# Side-chain replacements in a minibinder for FabZ

The starting design is an 83-residue helical minibinder set against 3-hydroxyacyl-[acyl-carrier-protein] dehydratase FabZ from Legionella pneumophila subsp. pneumophila.

Target sequence: MNESIDINQIFTLLPHRYPFILVDRVIDYKVMEYLIAIKNVTINENFFTGHFPGNPIMPGVLMLEALAQACAILASLSRQPKEGHEFLHYFAGIDNARFKQVVTPGDQLRLEVRLAGQKRDFWRMHGEAYIGDKLACSADLLSAAKEIKK

Starting binder: SEEERERQMMSVALTLVAQEAFQRNRDDPDLEDAIEEAADELYDELEEADSEEELVGVFRRFLERRGFDESPYRFVYDFFVGQ

Backbone model:
Amino acid sequence: MNESIDINQIFTLLPHRYPFILVDRVIDYKVMEYLIAIKNVTINENFFTGHFPGNPIMPGVLMLEALAQACAILASLSRQPKEGHEFLHYFAGIDNARFKQVVTPGDQLRLEVRLAGQKRDFWRMHGEAYIGDKLACSADLLSAAKEIKK
Amino acid sequence: SEEERERQMMSVALTLVAQEAFQRNRDDPDLEDAIEEAADELYDELEEADSEEELVGVFRRFLERRGFDESPYRFVYDFFVGQ
């Protein structure tokens, strides 16, 4: 069963806002298992002003950041904080990062993340970013959640 | 909102510190403990800040005290804070 989450709902799951939010829509997910989201990469992305003048190429570190934001959404959907509390998510680690395709304006990234393990407040996930059928980026990600009072 | 921006700033700051702890301890069986300890210490200091300016100051002094030099993720932090 496909469940979609629009940008307004994403705003309730992440604090990230323009120009640092890198997920436009969740197109499918299953709590405690996986999430598939999209990011439309346009000429209007703020990071193209410096990367690179006259030659817009999405920085690889921002593809990893997009995967991390997808992981945080999956974690937020999968575990609820205590009443009166919230989770403060952070991107604790990256391993085995691979970059296979240059990403430019006009591309749509499909961000696929799946849970590989969970220990205490740490979520080990595998992330892959695609353009159509082509892998652009993959990595193992360690996401963390700190429960804090509102 | 200001509260949302402060949460995002805290998340980015915790990310930098956690990734440094990850790199320093990646082969340690107590990796998660090392990450959590560094993140919790930073959070406790950030929690007392009453403004964006104070958050930046707390974080900068924390980095100086801990001796963190280079991180690929620092680009993301500098980009975000510069907004």

All structures and binding effects here are computed, not measured.

The binder's first helix runs along the target strand from Leu88 to Ile94, with binder Ser11, Thr15 and Gln19 hydrogen bonding to its backbone. The second helix meets target Phe122 and nearby basic residues, while the fourth reaches target Pro19, Phe20 and Glu65. Each round alters the incumbent, the best design so far.

## Round 1: Thr15 to Glu

Binder Thr15 touches target Phe91 and hydrogen bonds to its backbone. Given Glu here, the model would expect greatly diminished binding, so the incumbent stays. Glu still touches Phe91, but loses the bond and approaches target Glu65. Repulsion between the acids probably adds to the cost.

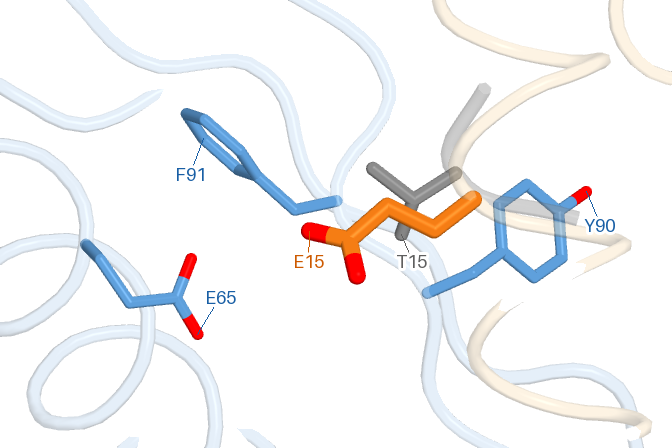
Thr15 to Glu near target Glu65, Tyr90 and Phe91, with the old side chain gray, the new one orange and target residues blue. Only one of the repeated predictions is pictured each time, with dashes for its possible hydrogen bonds; the text counts only contacts that most of the models share.

## Round 2: Glu4 to Asn

Binder Glu4 rests against target Arg17 in a salt bridge. Replacing it with Asn strengthens predicted binding, and this variant becomes the incumbent. Asn keeps the contact without the charge pairing. That bridge appears dispensable, though the contacts do not explain the gain.

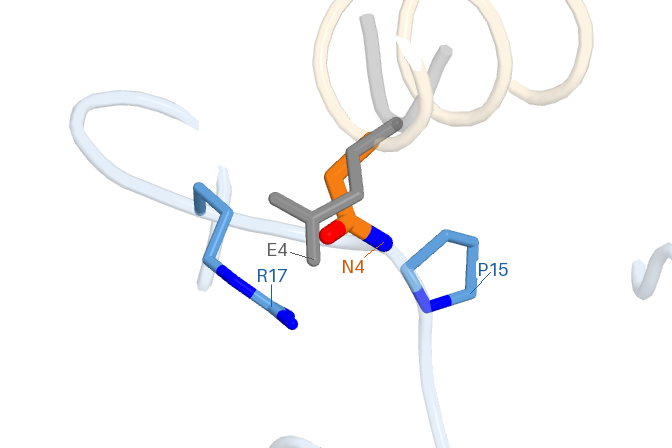
Glu4 to Asn beside target Pro15 and Arg17.

## Round 3: Arg7 to Met, Thr15 to Tyr

Binder Arg7 lies against target Pro15, Leu88 and Ile148 and pairs with Glu86; binder Thr15 bonds to target Phe91. If both are replaced, binding is likely to be far poorer, and the pair is dropped. The model cannot place this variant reliably. Lost charge pairing or a bulky ring against the strand could be responsible.

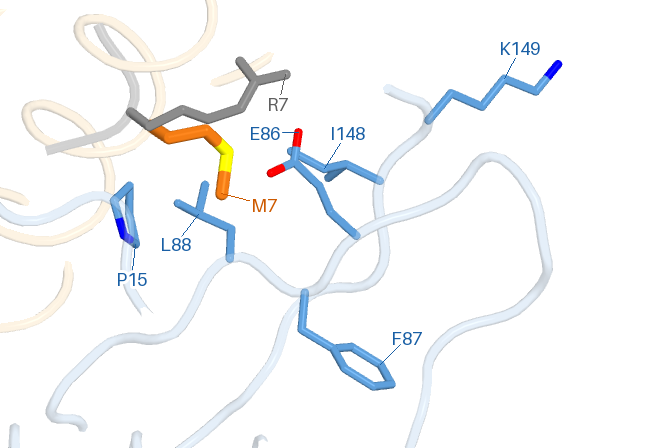
Arg7 to Met, overlaid on the earlier pose, near target Pro15, Glu86, Leu88 and Ile148.

## Round 4: Pro72 to Trp

Binder Pro72, in a loop, touches target Val61 and Leu62. For the Trp variant, predicted binding deteriorates sharply, so Pro stays. Trp finds no lasting partner, and distant contacts with target Arg17 and Phe20 lapse. Proline's rigidity may help position the binder's following helix.

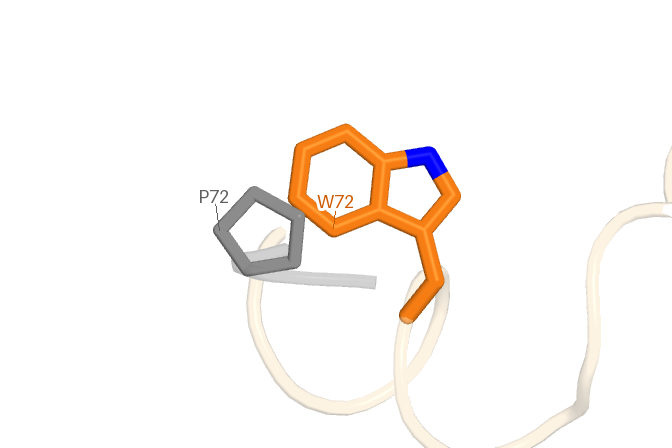
Pro72 to Trp, with the old binder overlaid on the new pose and no target residue near enough to draw.

## Round 5: Arg26 to His, Asp33 to Asn

Binder Arg26 and Asp33 form salt bridges with target Asp95 and Arg120, respectively. Given both replacements, the model would expect much weaker binding, and neither is kept. No dependable pose emerges. His and Asn are largely neutral, suggesting that at least one of these charges matters.

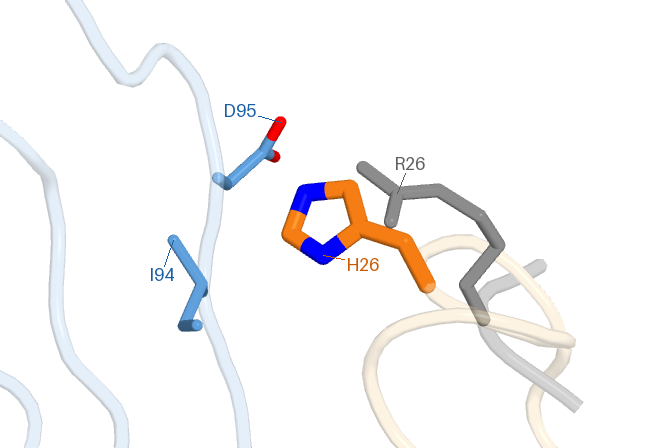
Arg26 to His, overlaid on the earlier pose, near target Ile94 and Asp95.

## Round 6: Phe22 to Leu, Pro72 to Leu

Binder Phe22 covers target Gly93, Ile94 and Leu142, while binder Pro72 meets target Val61 and Leu62. Leucine at both positions greatly weakens predicted binding, and the incumbent stands. Leu22 only grazes the target, and Leu72 makes no persistent contact. A ring probably covers the glycine better, but losing the proline could suffice, as round 4 suggests.

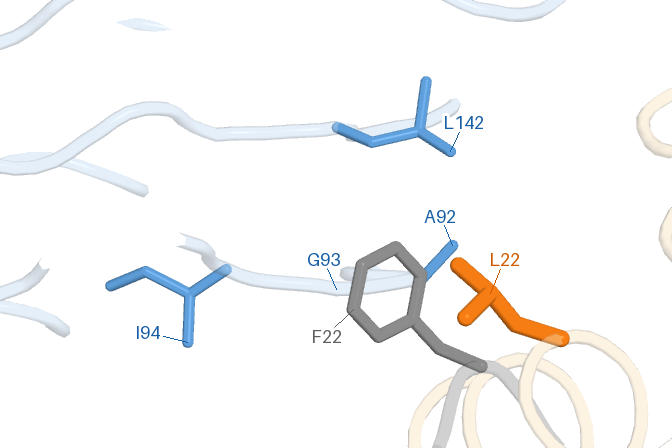
Phe22 to Leu near target Ala92, Gly93, Ile94 and Leu142.

## Round 7: Gln8 to Arg, Phe75 to Thr

Binder Gln8 touches target His16 and Arg17, bonding to the latter's backbone. Binder Phe75 nestles among target Pro19, Phe20, Asn46, Phe47 and Leu62. If these replacements are made, binding is likely to be poorer, so they are discarded. Arg8 merely brushes target Pro15, and Thr75 loses its hold. Thr is probably too small for this mostly nonpolar patch, although either change could contribute.

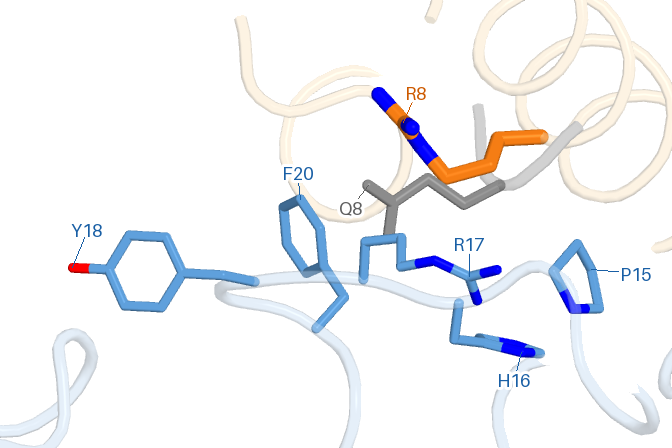
Gln8 to Arg near target Pro15, His16, Arg17, Tyr18 and Phe20.

## Round 8: Glu32 to Val

Binder Glu32 touches target Phe122 and pairs with Arg124. For the Val variant, binding probably persists about unchanged, and the incumbent remains. Val keeps the Phe122 contact without the salt bridge, suggesting that this position does not need a charge.

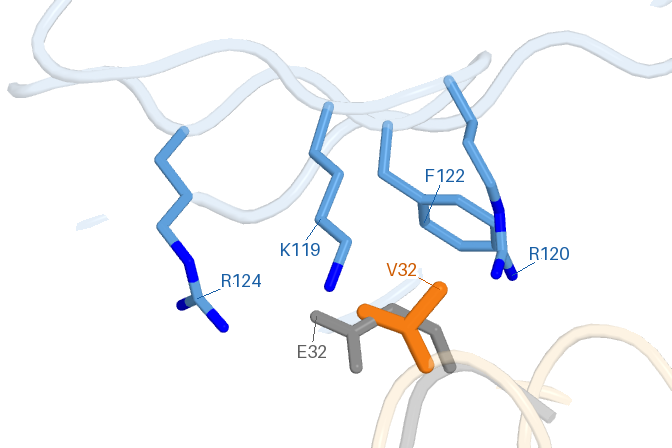
Glu32 to Val near target Lys119, Arg120, Phe122 and Arg124.

## Round 9: Leu31 to Val, Glu36 to Arg

Binder Leu31 skims target Arg124. Binder Glu36 touches target Phe122 and pairs with Arg120, but sits near Asp121. Given both replacements, the model would expect essentially unaltered binding, and neither is adopted. Val31 remains peripheral, while Arg36 pairs with Asp121 and faces the like charge of Arg120. Attraction and repulsion seem simply to trade places.

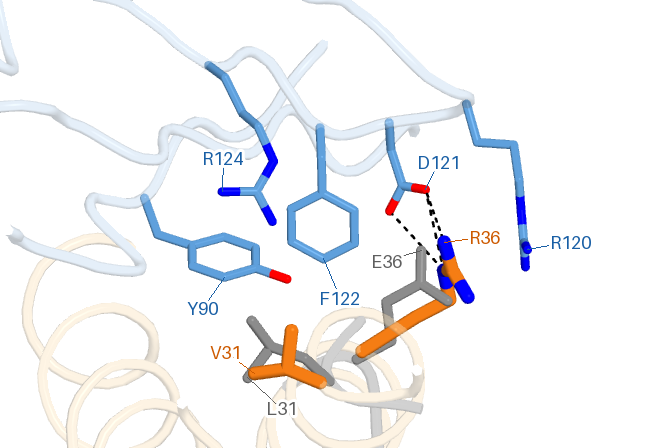
Glu36 to Arg and Leu31 to Val near target Arg120, Asp121, Phe122 and Arg124.

## Round 10: Ala13 to Met, Glu32 to Leu

Binder Ala13 has no regular target partner; binder Glu32 meets target Phe122 and Arg124. Together these replacements strengthen predicted binding, making a new incumbent. Met13 stays off the interface, while Leu32 lies against target Lys119 and Phe122. Elsewhere, binder Gln8 gains a hydrogen bond to the backbone of target Tyr18. Leu may cover nonpolar surface that the shorter Val misses, but Met could also help from within the binder.

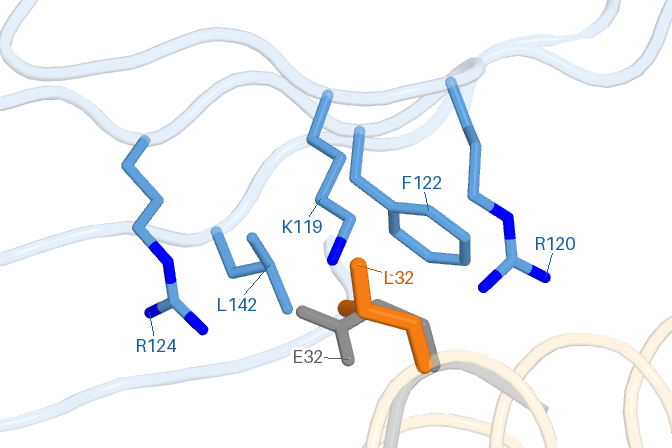
Glu32 to Leu near target Lys119, Arg120, Phe122, Arg124 and Leu142.

## Round 11: Val12 to Ile, Leu31 to Trp

Binder Val12 contacts target Phe20, and binder Leu31 only just reaches target Arg124. If both are enlarged, binding is likely to be poorer, so the incumbent stays. Ile12 retains Phe20, while Trp31 takes up target Leu142 and binder Phe22 loses it. The added bulk may displace an existing contact.

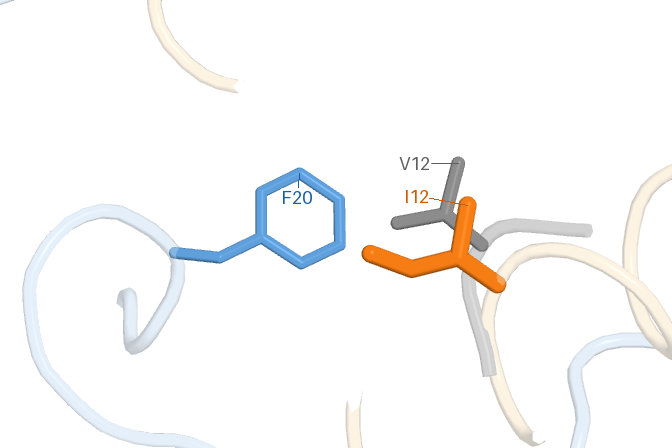
Val12 to Ile beside target Phe20.

## Round 12: Glu3 to Arg

Binder Glu3 makes no sustained target contact. For the Arg variant, predicted binding holds about level, and it is not retained. Arg also finds no steady partner, which probably explains why reversing the charge matters little.

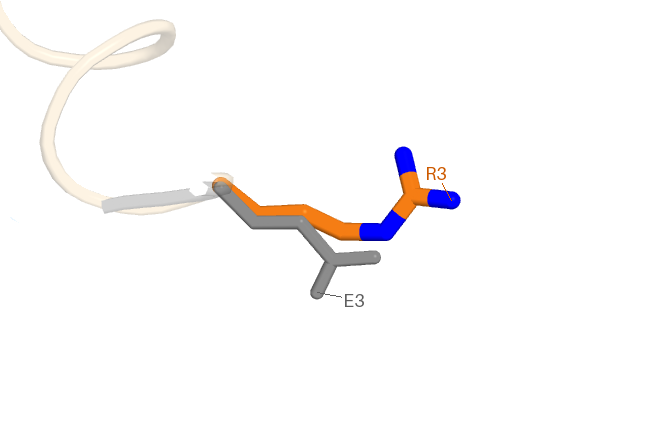
Glu3 to Arg, with no target residue near enough to draw.

## Round 13: Gln8 to Met

Binder Gln8 now bonds to the backbone of target Arg17 and Tyr18 and touches Phe20. Given Met, the model would expect similar binding, and Gln stays. Met lies against Arg17 and Phe20 without hydrogen bonds, so nonpolar contact may compensate for them.

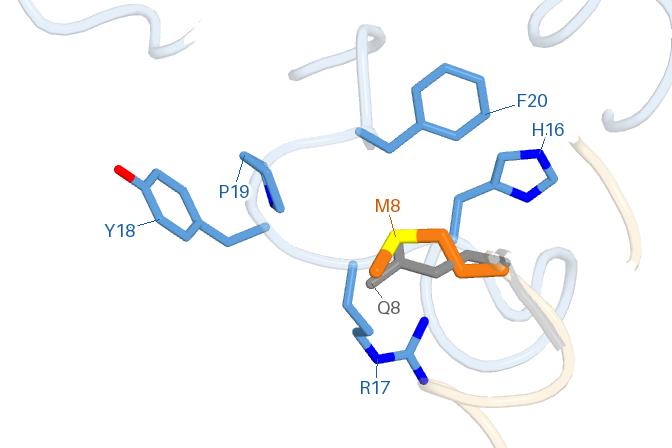
Gln8 to Met beside target His16 through Phe20.

## Round 14: Gln8 to Met, Phe22 to Tyr

Binder Gln8 bonds to the target's Arg17 loop, and binder Phe22 spans target Gly93 to Asp95 and Leu142. This pair leaves predicted binding much as it is and is not carried forward. Met8 touches target His16, Arg17 and Phe20. Tyr22 gains a hydrogen bond to Asp95 but loses Ile94, apparently an even exchange.

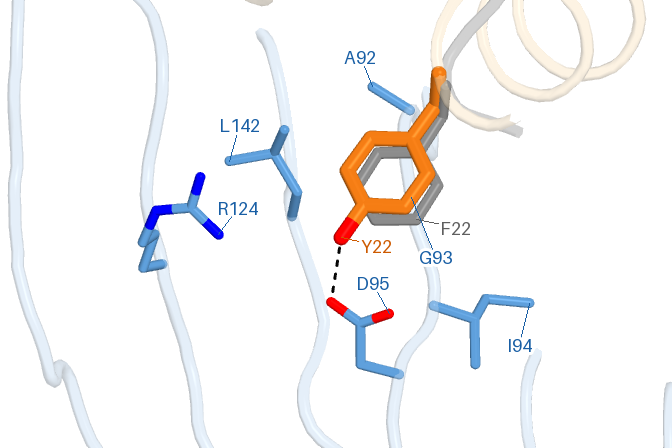
Phe22 to Tyr near target Gly93, Ile94, Asp95 and Leu142.

## Round 15: Glu3 to Arg, Asp40 to Asn

Binder Glu3 lacks a steady partner, whereas binder Asp40 forms a salt bridge with target Lys146. If both are replaced, binding is likely to be comparable, and the incumbent remains. Arg3 touches target Lys150, and Asn40 hydrogen bonds to Lys146. A neutral polar partner seems adequate for that lysine.

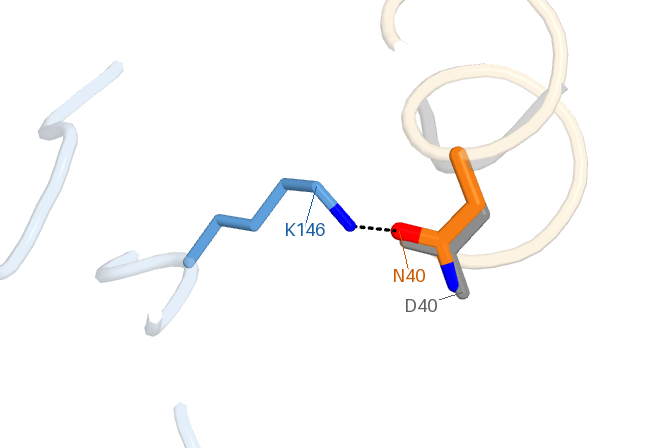
Asp40 to Asn beside target Lys146.

## Round 16: Arg7 to Ala, Gln8 to Glu

Binder Arg7 pairs with target Glu86 amid nonpolar contacts, and binder Gln8 bonds to the backbone of target Arg17 and Tyr18. For this variant, binding probably deteriorates greatly, so it is dropped. Its placement is too uncertain to read contacts. Ala removes Arg's reach and charge, and Glu may sit poorly near backbone carbonyls.

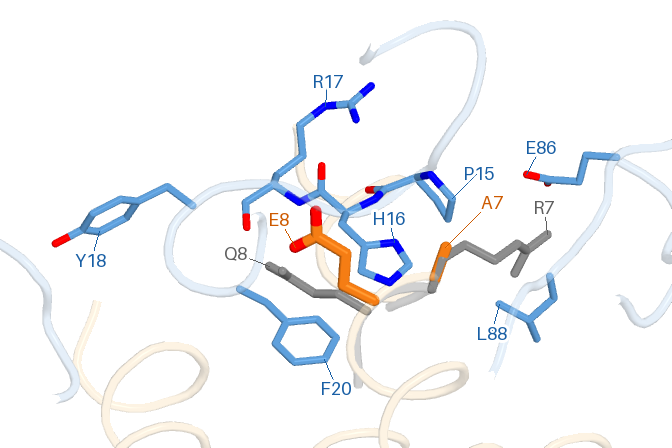
Arg7 to Ala and Gln8 to Glu, overlaid on the earlier pose, near target Arg17, Tyr18, Glu86 and Leu88.

## Round 17: Tyr43 to Phe

Binder Tyr43 rests against target Leu88, Lys146 and Ile148. Given Phe, the model would expect roughly unaltered binding, and Tyr stays. Phe keeps the same partners, suggesting that the ring does the work and the hydroxyl adds little.

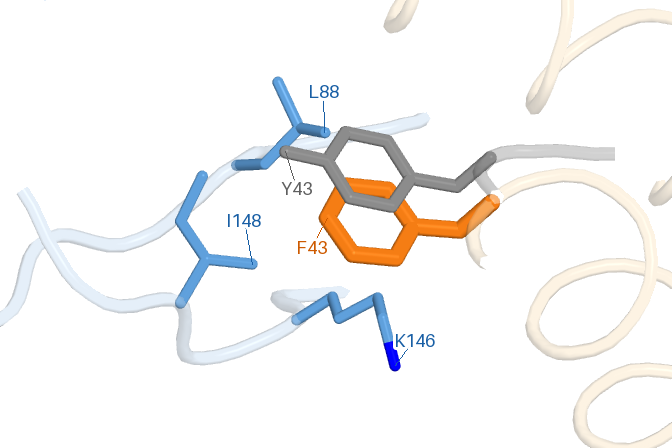
Tyr43 to Phe near target Leu88, Lys146 and Ile148.

## Round 18: Arg7 to Phe, Phe75 to Met

Binder Arg7 pairs with target Glu86, and binder Phe75 fills the patch around target Phe20. Replacing both weakens predicted binding, and the incumbent stands. Phe7 keeps Arg's neighbors but not its salt bridge, while Met75 gives up target Pro19 and Asn46. Either loss could explain the decline.

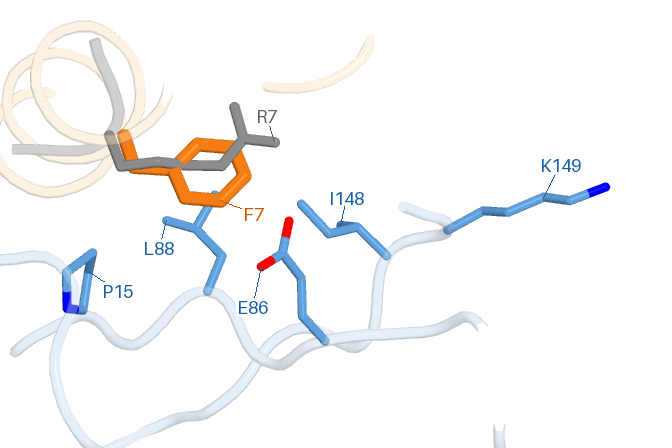
Arg7 to Phe near target Pro15, Glu86, Leu88 and Ile148.

## What FabZ wants from a binder

The best design comes from round 10 and carries Glu4 to Asn, Ala13 to Met and Glu32 to Leu. Its modelled interface is confident, and its predicted binding is far better than the starting design's.

Final binder: SEENRERQMMSVMLTLVAQEAFQRNRDDPDLLDAIEEAADELYDELEEADSEEELVGVFRRFLERRGFDESPYRFVYDFFVGQ

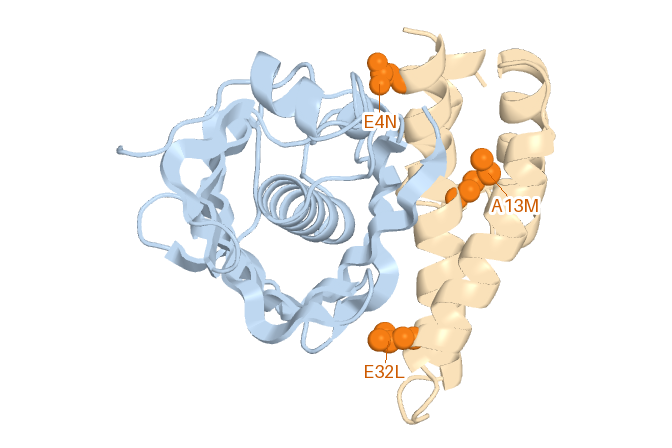
The final complex, with the target pale blue, the binder pale orange and side chains differing from the start as orange spheres.

The predictions favor neutral hydrogen bonding along the target strand through binder Ser11, Thr15 and Gln19, with Pro72 kept in its loop. They also favor an aromatic ring at binder position 22 over target Gly93, Phe75 beside target Phe20, Arg7 facing target Glu86, and keeping Arg26 and Asp33. Evidence for these last preferences comes from paired replacements, so their individual weights are uncertain.

Elsewhere on the binder, the model prefers Asn to Glu at 4, and Leu at 32 when accompanied by Met13. It accepts Gln or Met at 8, Tyr or Phe at 43, either charge at 3 or 36, and Asn at 40. The predictions argue against an acid at 15 near target Glu65, Trp at 72, and enlarging positions 12 and 31 together.